Designing a minibinder against ribosome-binding factor A

Target, ribosome-binding factor A: MYKNIKKFKLESFIAQEIGNLIVSGGIKDPRIHSFLTVVKVEFSKDLINAKVFMGSIKEGASLDNAVKALNNAKGFIQSQIIKRIKVRSTPKLLFVKDDSLSKSFYVNKLIEGLNTTREN

Starting binder: SEDAIEMIKYLLELYEKKQESEDENEKQMLYNVMRSAMNNLGVLIKDKLDAKDLAEFKKIDPDDENFESFMKFILKKLQQ

Structure prediction before any mutation:
């Protein structure tokens, strides 16, 4: 299906185009902000579907609302990817929230707490 | 812009966390997040840096020895 693009190159192109659209204002939705990041992309075995894991480096902004906005715009995003990499089709995109960054922050807070008090 | 300045500050914080981490999966996640944030930053700053600094920004990688110093250099330029 994606004949001249290896899977890892396709992941990179998808992530890059999503970032470009987020920052350039190409997606006209106020829930989308410049601090949204693509954490990873998971392709189905047949490459028909791709799950795009979204995070935010800025705390306090609703990642759930941003993910809803991205899914509402997925048809537009897919069309822009097709134009950019000149393929006949792209995987169907599903945007999902990823909490890996916030979990990393929580683990660090636990370690800091242990340093101030000896407690299990 | 204010978003670019704020994003560089987050990138520097993420860099510190990555350097302190002993978990290879966490390091990989932080690297991926930093790469994504750098792509966004590049769009935000494309008209705010001279061609030399923008070319160097396009080459820099979160694993490079000079990443932190280069990000601080860019931050200082944007704050002027």
């Amino acid at each position: 299906m994606y004949k001249n693009i290896k899977k890892f190159k396709l992941e990179s192109f998808i992530a890059q185009e999503i970032g470009n659209l987020i920052v350039s204002g190409g997606i006209k939705d106020p829930r989308i902000h410049s601090f949204l990041t693509v954490v990873k992309v998971e392709f189905s075995k047949d490459l028909i579907n791709a799950k795009v894991f979204m995070g935010s480096i800025k705390e306090g902004a609703s990642l759930d609302n941003a993910v809803k906005a991205l899914n509402n715009a997925k048809g537009f995003i897919q069309s822009q990817i097709i134009k950019r990499i000149k393929v006949r089709s792209t995987p169907k995109l599903l945007f999902v929230k990823d909490d890996s960054l916030s979990k990393s922050f929580y683990v660090n807070k636990l370690i800091e707490g242990l340093n101030t008090t000896r407690e299990n | 812009s204010e978003d670019a300045i704020e994003m560089i500050k987050y990138l520097l914080e993420l860099y510190e966390k990555k350097q302190e981490s002993e978990d290879e999966n966490e390091k990989q996640m932080l690297y991926n997040v930093m790469r994504s944030a750098m792509n966004n930053l590049g769009v935000l700053i494309k008209d705010k840096l001279d061609a030399k600094d923008l070319a160097e920004f396009k080459k820099i990688d979160p694993d490079d020895e000079n990443f932190e110093s280069f990000m601080k250099f860019i931050l200082k330029k944007l704050q002027q």

All structures and binding outcomes here are computed predictions, and none has been checked by experiment.

1. Is this binder improved by the substitution Asn40Gln? It appears not; predicted binding worsens. Asn40, on the binder's second helix, rests against target Val23 and hydrogen-bonds to the target backbone at Ser34 and Leu36. The longer glutamine also reaches target Gly19 but gives up the Ser34 bond. On the binder's first helix, Asp3, Glu6 and Met7 lose contacts with target Phe35, Lys58 and Ser34, respectively. The starting design remains the parent.

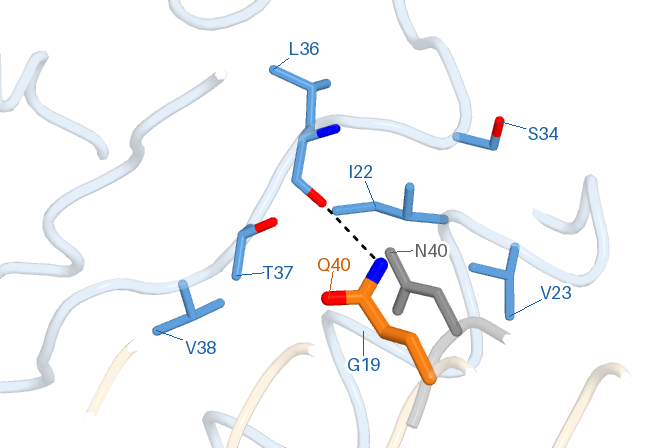
Asn40Gln, with the old side chain in gray, the new one in orange, and target residues including Gly19, Val23, Ser34 and Leu36 in blue. Only one of the repeated predictions is pictured each time, with dashes for its possible hydrogen bonds; the description keeps to bonds found in a majority of the models.

2. Will Val33Asn let the binder engage the target more strongly? No, far less strongly, by prediction. Val33, on the second helix, lies against target Thr37, whereas the candidate cannot be placed reliably on the target at all. A polar amide probably pays a price for shedding water where a small nonpolar side chain fits. The parent stays.

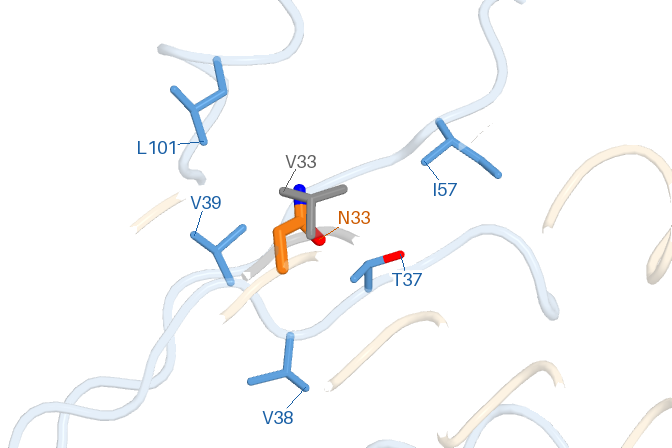
Val33Asn beside target Thr37, Val39, Ile57 and Leu101.

3. Is binding to the target worse or better with Glu13Arg? Better, as modelled. Neither side chain at this first-helix position holds a lasting contact with the target, so the contacts do not explain the gain. Reversing the charge near acidic target Glu59 may help at a distance. This candidate becomes the parent.

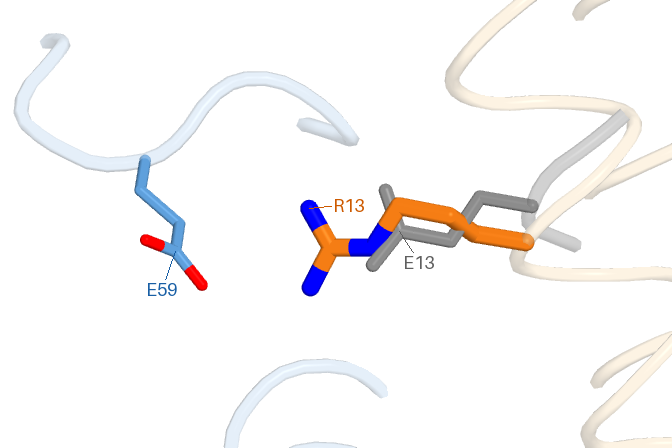
Glu13Arg near target Glu59.

4. Do Met7Lys, Tyr10Ala and Asn39Phe leave the target bound more firmly than the parent does? No, the predicted hold is much weaker. Binder Tyr10 spans target Phe35, Ile57 and Lys58, while alanine reaches only Ile57. Binder Lys7 still meets target Ser34 and Phe35, but binder Phe39 loses the asparagine's hydrogen bond to the target's Gln16 backbone. Removing the tyrosine ring plausibly hurts, though no substitution is isolated here. None is kept.

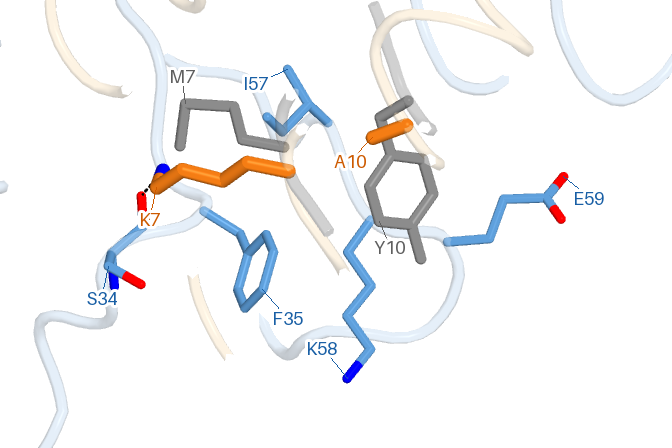
Met7Lys and Tyr10Ala with target Ser34, Phe35, Ile57 and Lys58.

5. Is the binder improved by Asp3Met, Lys17Met and Asn40Ala? It appears not; computed binding falls sharply, and no dependable arrangement of the complex emerges. In the parent, Asp3 hydrogen-bonds to target Ser34, Lys17 leans on target Phe105 and Asn108, and Asn40 bonds to the target backbone. Methionine and alanine cannot reproduce those side-chain hydrogen bonds, but the blame cannot be divided. The parent stands.

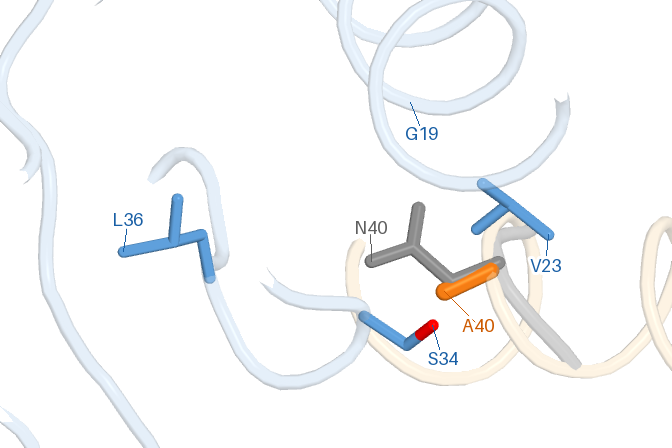
Asn40Ala laid onto the parent's pose, with target Gly19, Val23, Ser34 and Leu36.

6. Will Leu12Val, Ser36Asn and Asn40Gln let the binder engage the target more strongly? Yes, stronger binding is predicted. Binder Asn36 keeps the serine's hydrogen bond to the target's Val38 backbone, though with less packing. Binder Gln40 touches target Gly19 and Val23 and this time bonds to the backbone of both Ser34 and Leu36. Binder position 12 has no consistent contact before or after. Since Asn40Gln alone hurts the starting design, its value seems to depend on the surrounding sequence. All three substitutions pass into the new parent.

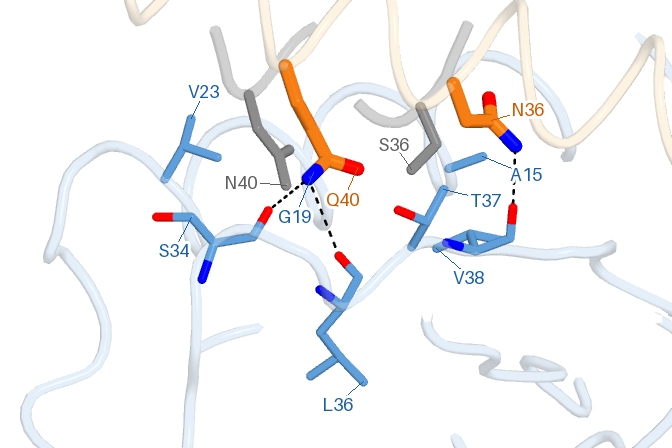
Asn40Gln and Ser36Asn with target Gly19, Val23, Ser34, Leu36 and Val38.

7. Is binding worse or better with Asn32Tyr and Leu44Arg? Much worse, in the prediction. On the second helix, Tyr32 reaches target Ser12, and Arg44 keeps the leucine's contact with target Val23 while adding hydrogen bonds to target Ser34. However, the binder shifts: its Glu6 and Tyr10 leave target Lys58, and its Met7 leaves target Phe35. The larger side chains may gain their contacts at the first helix's expense. Both are discarded.

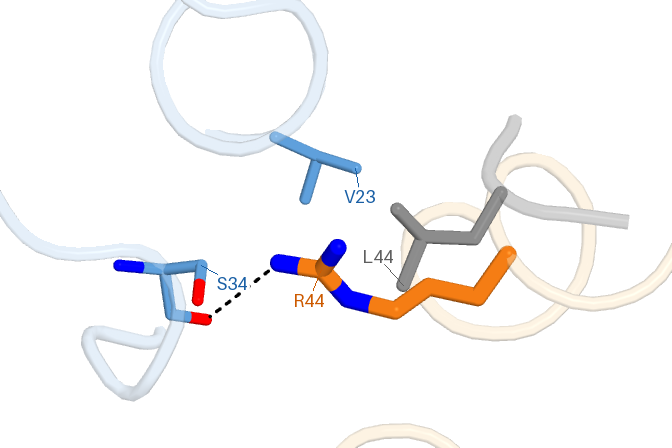
Leu44Arg beside target Val23 and Ser34.

8. Is the target held more firmly with Asp3His and Leu14Lys? No, it is expected to be held far less firmly. Binder His3 preserves the contacts with target Ser34 and Phe35, but binder position 14 loses a backbone hydrogen bond to target Tyr106, and its lysine only grazes target Glu59. The binder moves, shedding the same first-helix contacts as in candidate 7. Either substitution could be responsible, and neither is kept.

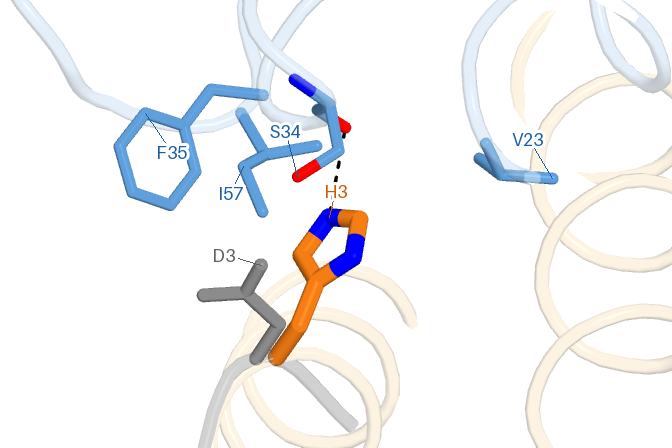
Asp3His with target Val23, Ser34, Phe35 and Ile57.

9. Is the binder improved by Glu26Lys and Leu44Tyr? It appears not; predicted binding is far worse. Binder position 26 only brushes target Ser104 with either charge. Binder Tyr44 still meets target Val23 and adds a hydrogen bond to target Ser34, against which binder Asp3 no longer packs. These modest changes do not account for so large a loss. The parent is retained.

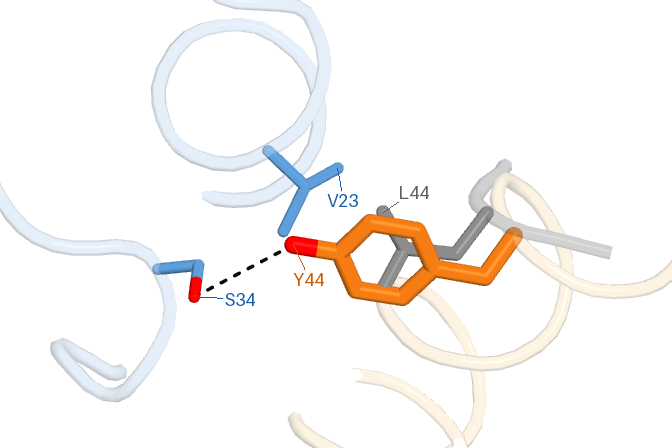
Leu44Tyr beside target Val23 and Ser34.

10. Will Asp3Asn, Met29Leu and Asn32Tyr let the binder engage more strongly? No, the modelled engagement is much weaker. Binder Leu29 covers target Ser100 and Leu101 as methionine does, while binder Asn3 loses target Phe35. Binder Tyr32 presses against target Ser12, Val39 and Lys40, and the binder shifts, losing contacts with target Phe35 and Lys58. Candidate 7 shares both the tyrosine and the shift, which casts suspicion on that ring without isolating it. Nothing carries forward.

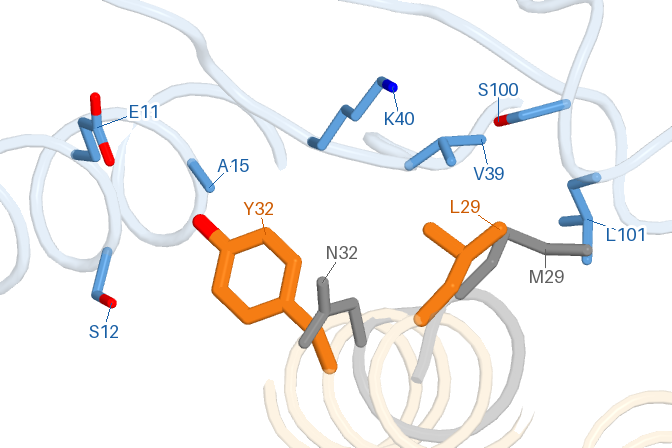
Asn32Tyr and Met29Leu with target Ser12, Val39, Lys40, Ser100 and Leu101.

11. Is binding worse or better with Gln40Ser? Worse, as computed. Serine still touches target Val23 but loses target Gly19 and the hydrogen bonds to the target backbone at Ser34 and Leu36. It is probably too short to span a gap that an amide, with both a donor and an acceptor, can bridge. The parent keeps Gln40.

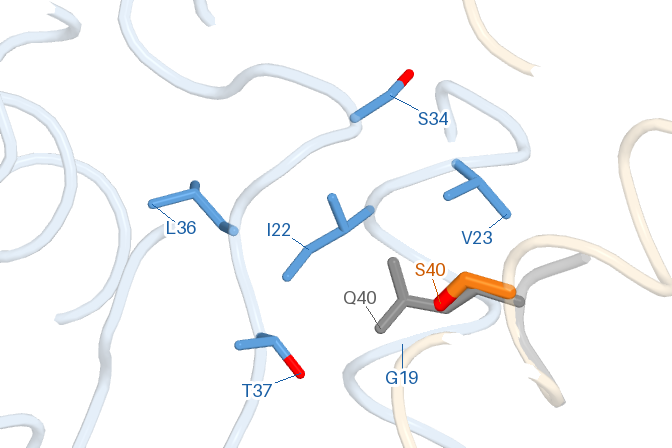
Gln40Ser with target Gly19, Val23, Ser34 and Leu36.

12. Does Tyr10Trp leave the target bound more firmly than the parent does? No, about as firmly, by prediction. Tryptophan keeps target Ile57 and Lys58 and adds Glu59, while giving up Phe35, Ile111 and Leu114. Binder Lys17 meanwhile picks up target Ser104 and Phe105. Another large aromatic ring seems acceptable here, with gains offsetting losses. The parent keeps Tyr10.

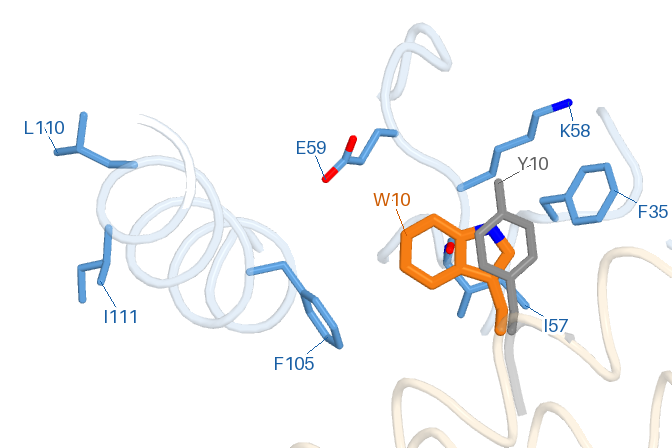
Tyr10Trp with target Phe35, Ile57, Lys58, Glu59 and Ile111.

13. Is the binder improved by Val33Pro and Gln40Glu? It appears not; modelled binding worsens greatly. Binder Pro33 still meets target Val39, but proline tends to distort a helix. Binder Glu40 bonds to target Thr37 in place of the target's Ser34 and Leu36 backbone, perhaps because a carboxylate cannot donate hydrogen bonds. The binder shifts, and its Glu6 and Met7 leave target Phe35. Either substitution could do the damage, and both are dropped.

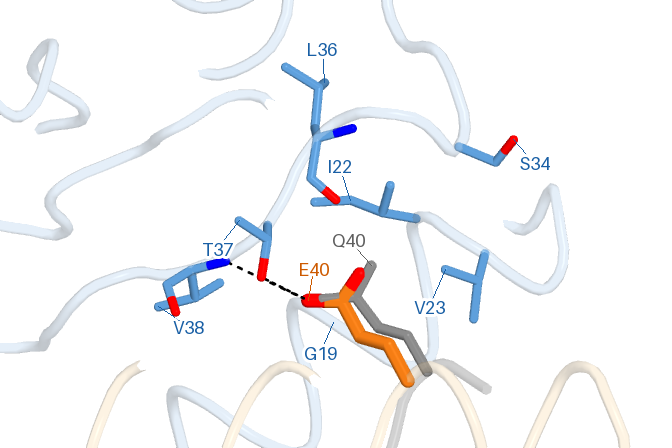
Gln40Glu with target Gly19, Val23, Ser34, Leu36 and Thr37.

14. Will Asp3Gln, Tyr10Trp and Val43Asn let the binder engage more strongly? No, far weaker binding is predicted. Binder Asn43 trades the valine's nonpolar contact with target Val23 for a hydrogen bond to target Asn20, and binder positions 3, 7 and 10 all lose target Phe35. Because Tyr10Trp alone is neutral, the other substitutions or the combination probably cause the loss. The parent is unchanged.

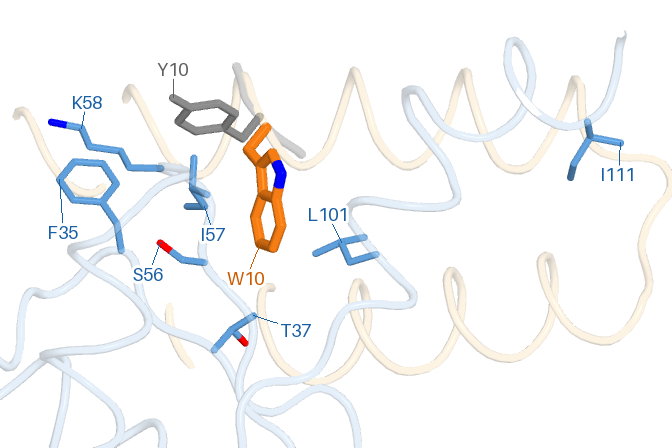
Tyr10Trp with target Phe35, Thr37, Ile57 and Leu101.

15. Is binding worse or better with Glu6Gln and Leu30Ile? Far worse, in the model. Binder Glu6 lies against target Phe35 and forms a salt bridge with target Lys58, whereas neutral glutamine does neither and only skims target Ile57. Binder position 30 hardly meets target Leu101 in either form. The binder shifts, and its Asp3 and Met7 also leave Phe35. The lost charge is a plausible cause, though it is not tested alone. Neither substitution is adopted.

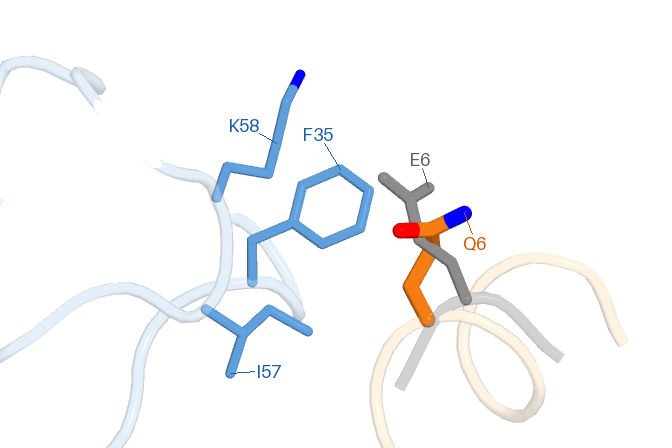
Glu6Gln with target Phe35, Ile57 and Lys58.

16. Do Lys17Ile and Glu20Ala leave the target bound more firmly? Yes, a firmer hold is predicted. Binder Lys17 touches target Tyr106, while isoleucine settles against target Phe105 and Asn108, where a nonpolar side chain should suit the aromatic ring. Binder position 20 has no persistent contact either way. Binder Arg13 gains a salt bridge to target Glu59 and binder Ala37 meets target Ile57, although binder Glu6 loses its bridge to target Lys58. The gain belongs to the pair, and both enter the new parent.

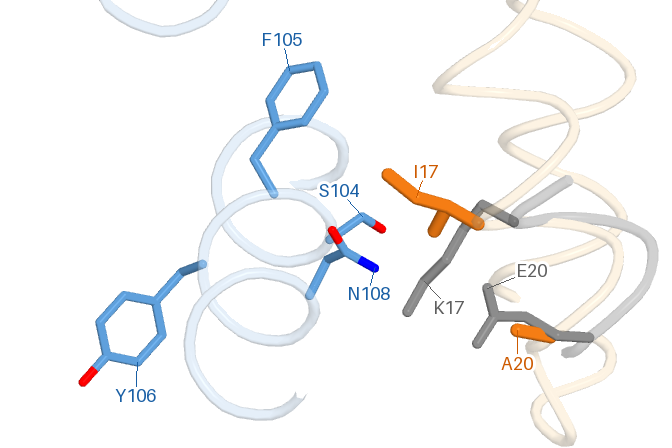
Lys17Ile and Glu20Ala with target Ser104, Phe105, Tyr106 and Asn108.

17. Is the binder improved by Ile17Met and Glu26Asp? It appears not; predicted binding is about the same. Binder Met17 keeps target Phe105 and Asn108 and also reaches target Ser104, to which binder Asp26 hydrogen-bonds just as glutamate does. Each substitution preserves the chemistry of its position, which probably explains the tie. The parent stays.

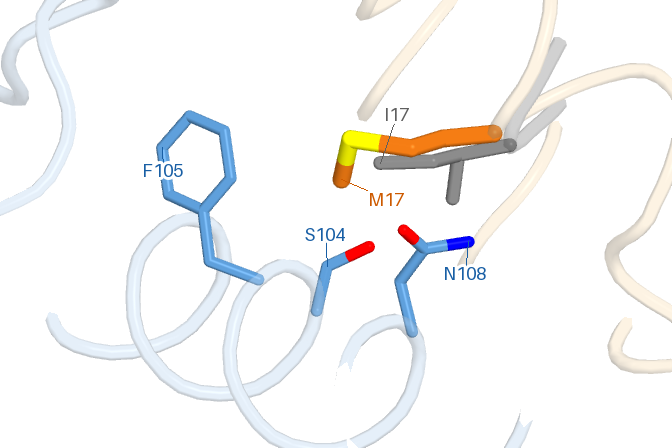
Ile17Met with target Ser104, Phe105 and Asn108.

18. Will Asn39Ser let the binder engage the target more strongly? No, about as strongly, as computed. Asn39, on the second helix, makes only glancing contact with target Gln16 and Asn20. Serine rests against the former and hydrogen-bonds to the latter, but binder Gln40 loses its bond to the target's Ser34 backbone. The effects may cancel, and the parent keeps Asn39.

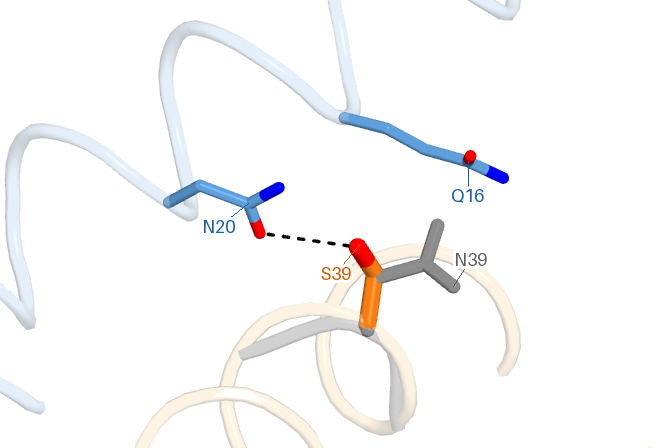
Asn39Ser with target Gln16 and Asn20.

The best design is candidate 16, which carries Leu12Val, Glu13Arg, Lys17Ile, Glu20Ala, Ser36Asn and Asn40Gln. It is predicted to bind far better than the starting design, and its interface is modelled with confidence.

Final binder: SEDAIEMIKYLVRLYEIKQASEDENEKQMLYNVMRNAMNQLGVLIKDKLDAKDLAEFKKIDPDDENFESFMKFILKKLQQ

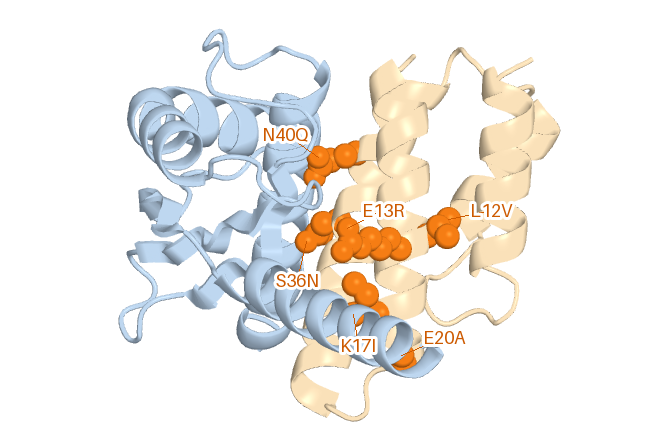
The whole final complex, with the target in pale blue, the binder in pale orange and the side chains that differ from the start as orange spheres.

On the binder's first helix, the predictions favor covering target Phe35 and Ile57 with Met7 and a large aromatic at position 10, supported by Asp3 and Glu6. Further along, they favor arginine over glutamate at position 13, opposite target Glu59, and nonpolar side chains against target Phe105: leucine at 14 and isoleucine or methionine at 17.

On the second helix, they favor side chains that hydrogen-bond to the target backbone, above all a neutral amide at position 40, where glutamine succeeds in a design that also has Asn36. Nonpolar binder residues flank these bonds, with Met29 and Val33 against target Leu101, and Val43 and Leu44 against target Val23. Either acidic residue at binder position 26 can reach target Ser104.

The predictions disfavor asparagine at binder position 33 and serine at 40. With less certainty, because these substitutions come in groups, they also disfavor stripping the ring from position 10, neutralizing Glu6, placing proline in the second helix and adding bulk at 32 or 44. Several candidates gain hydrogen bonds yet fare far worse as binder Met7 parts from target Phe35, so the predictions favor preserving that packing over adding a new polar contact.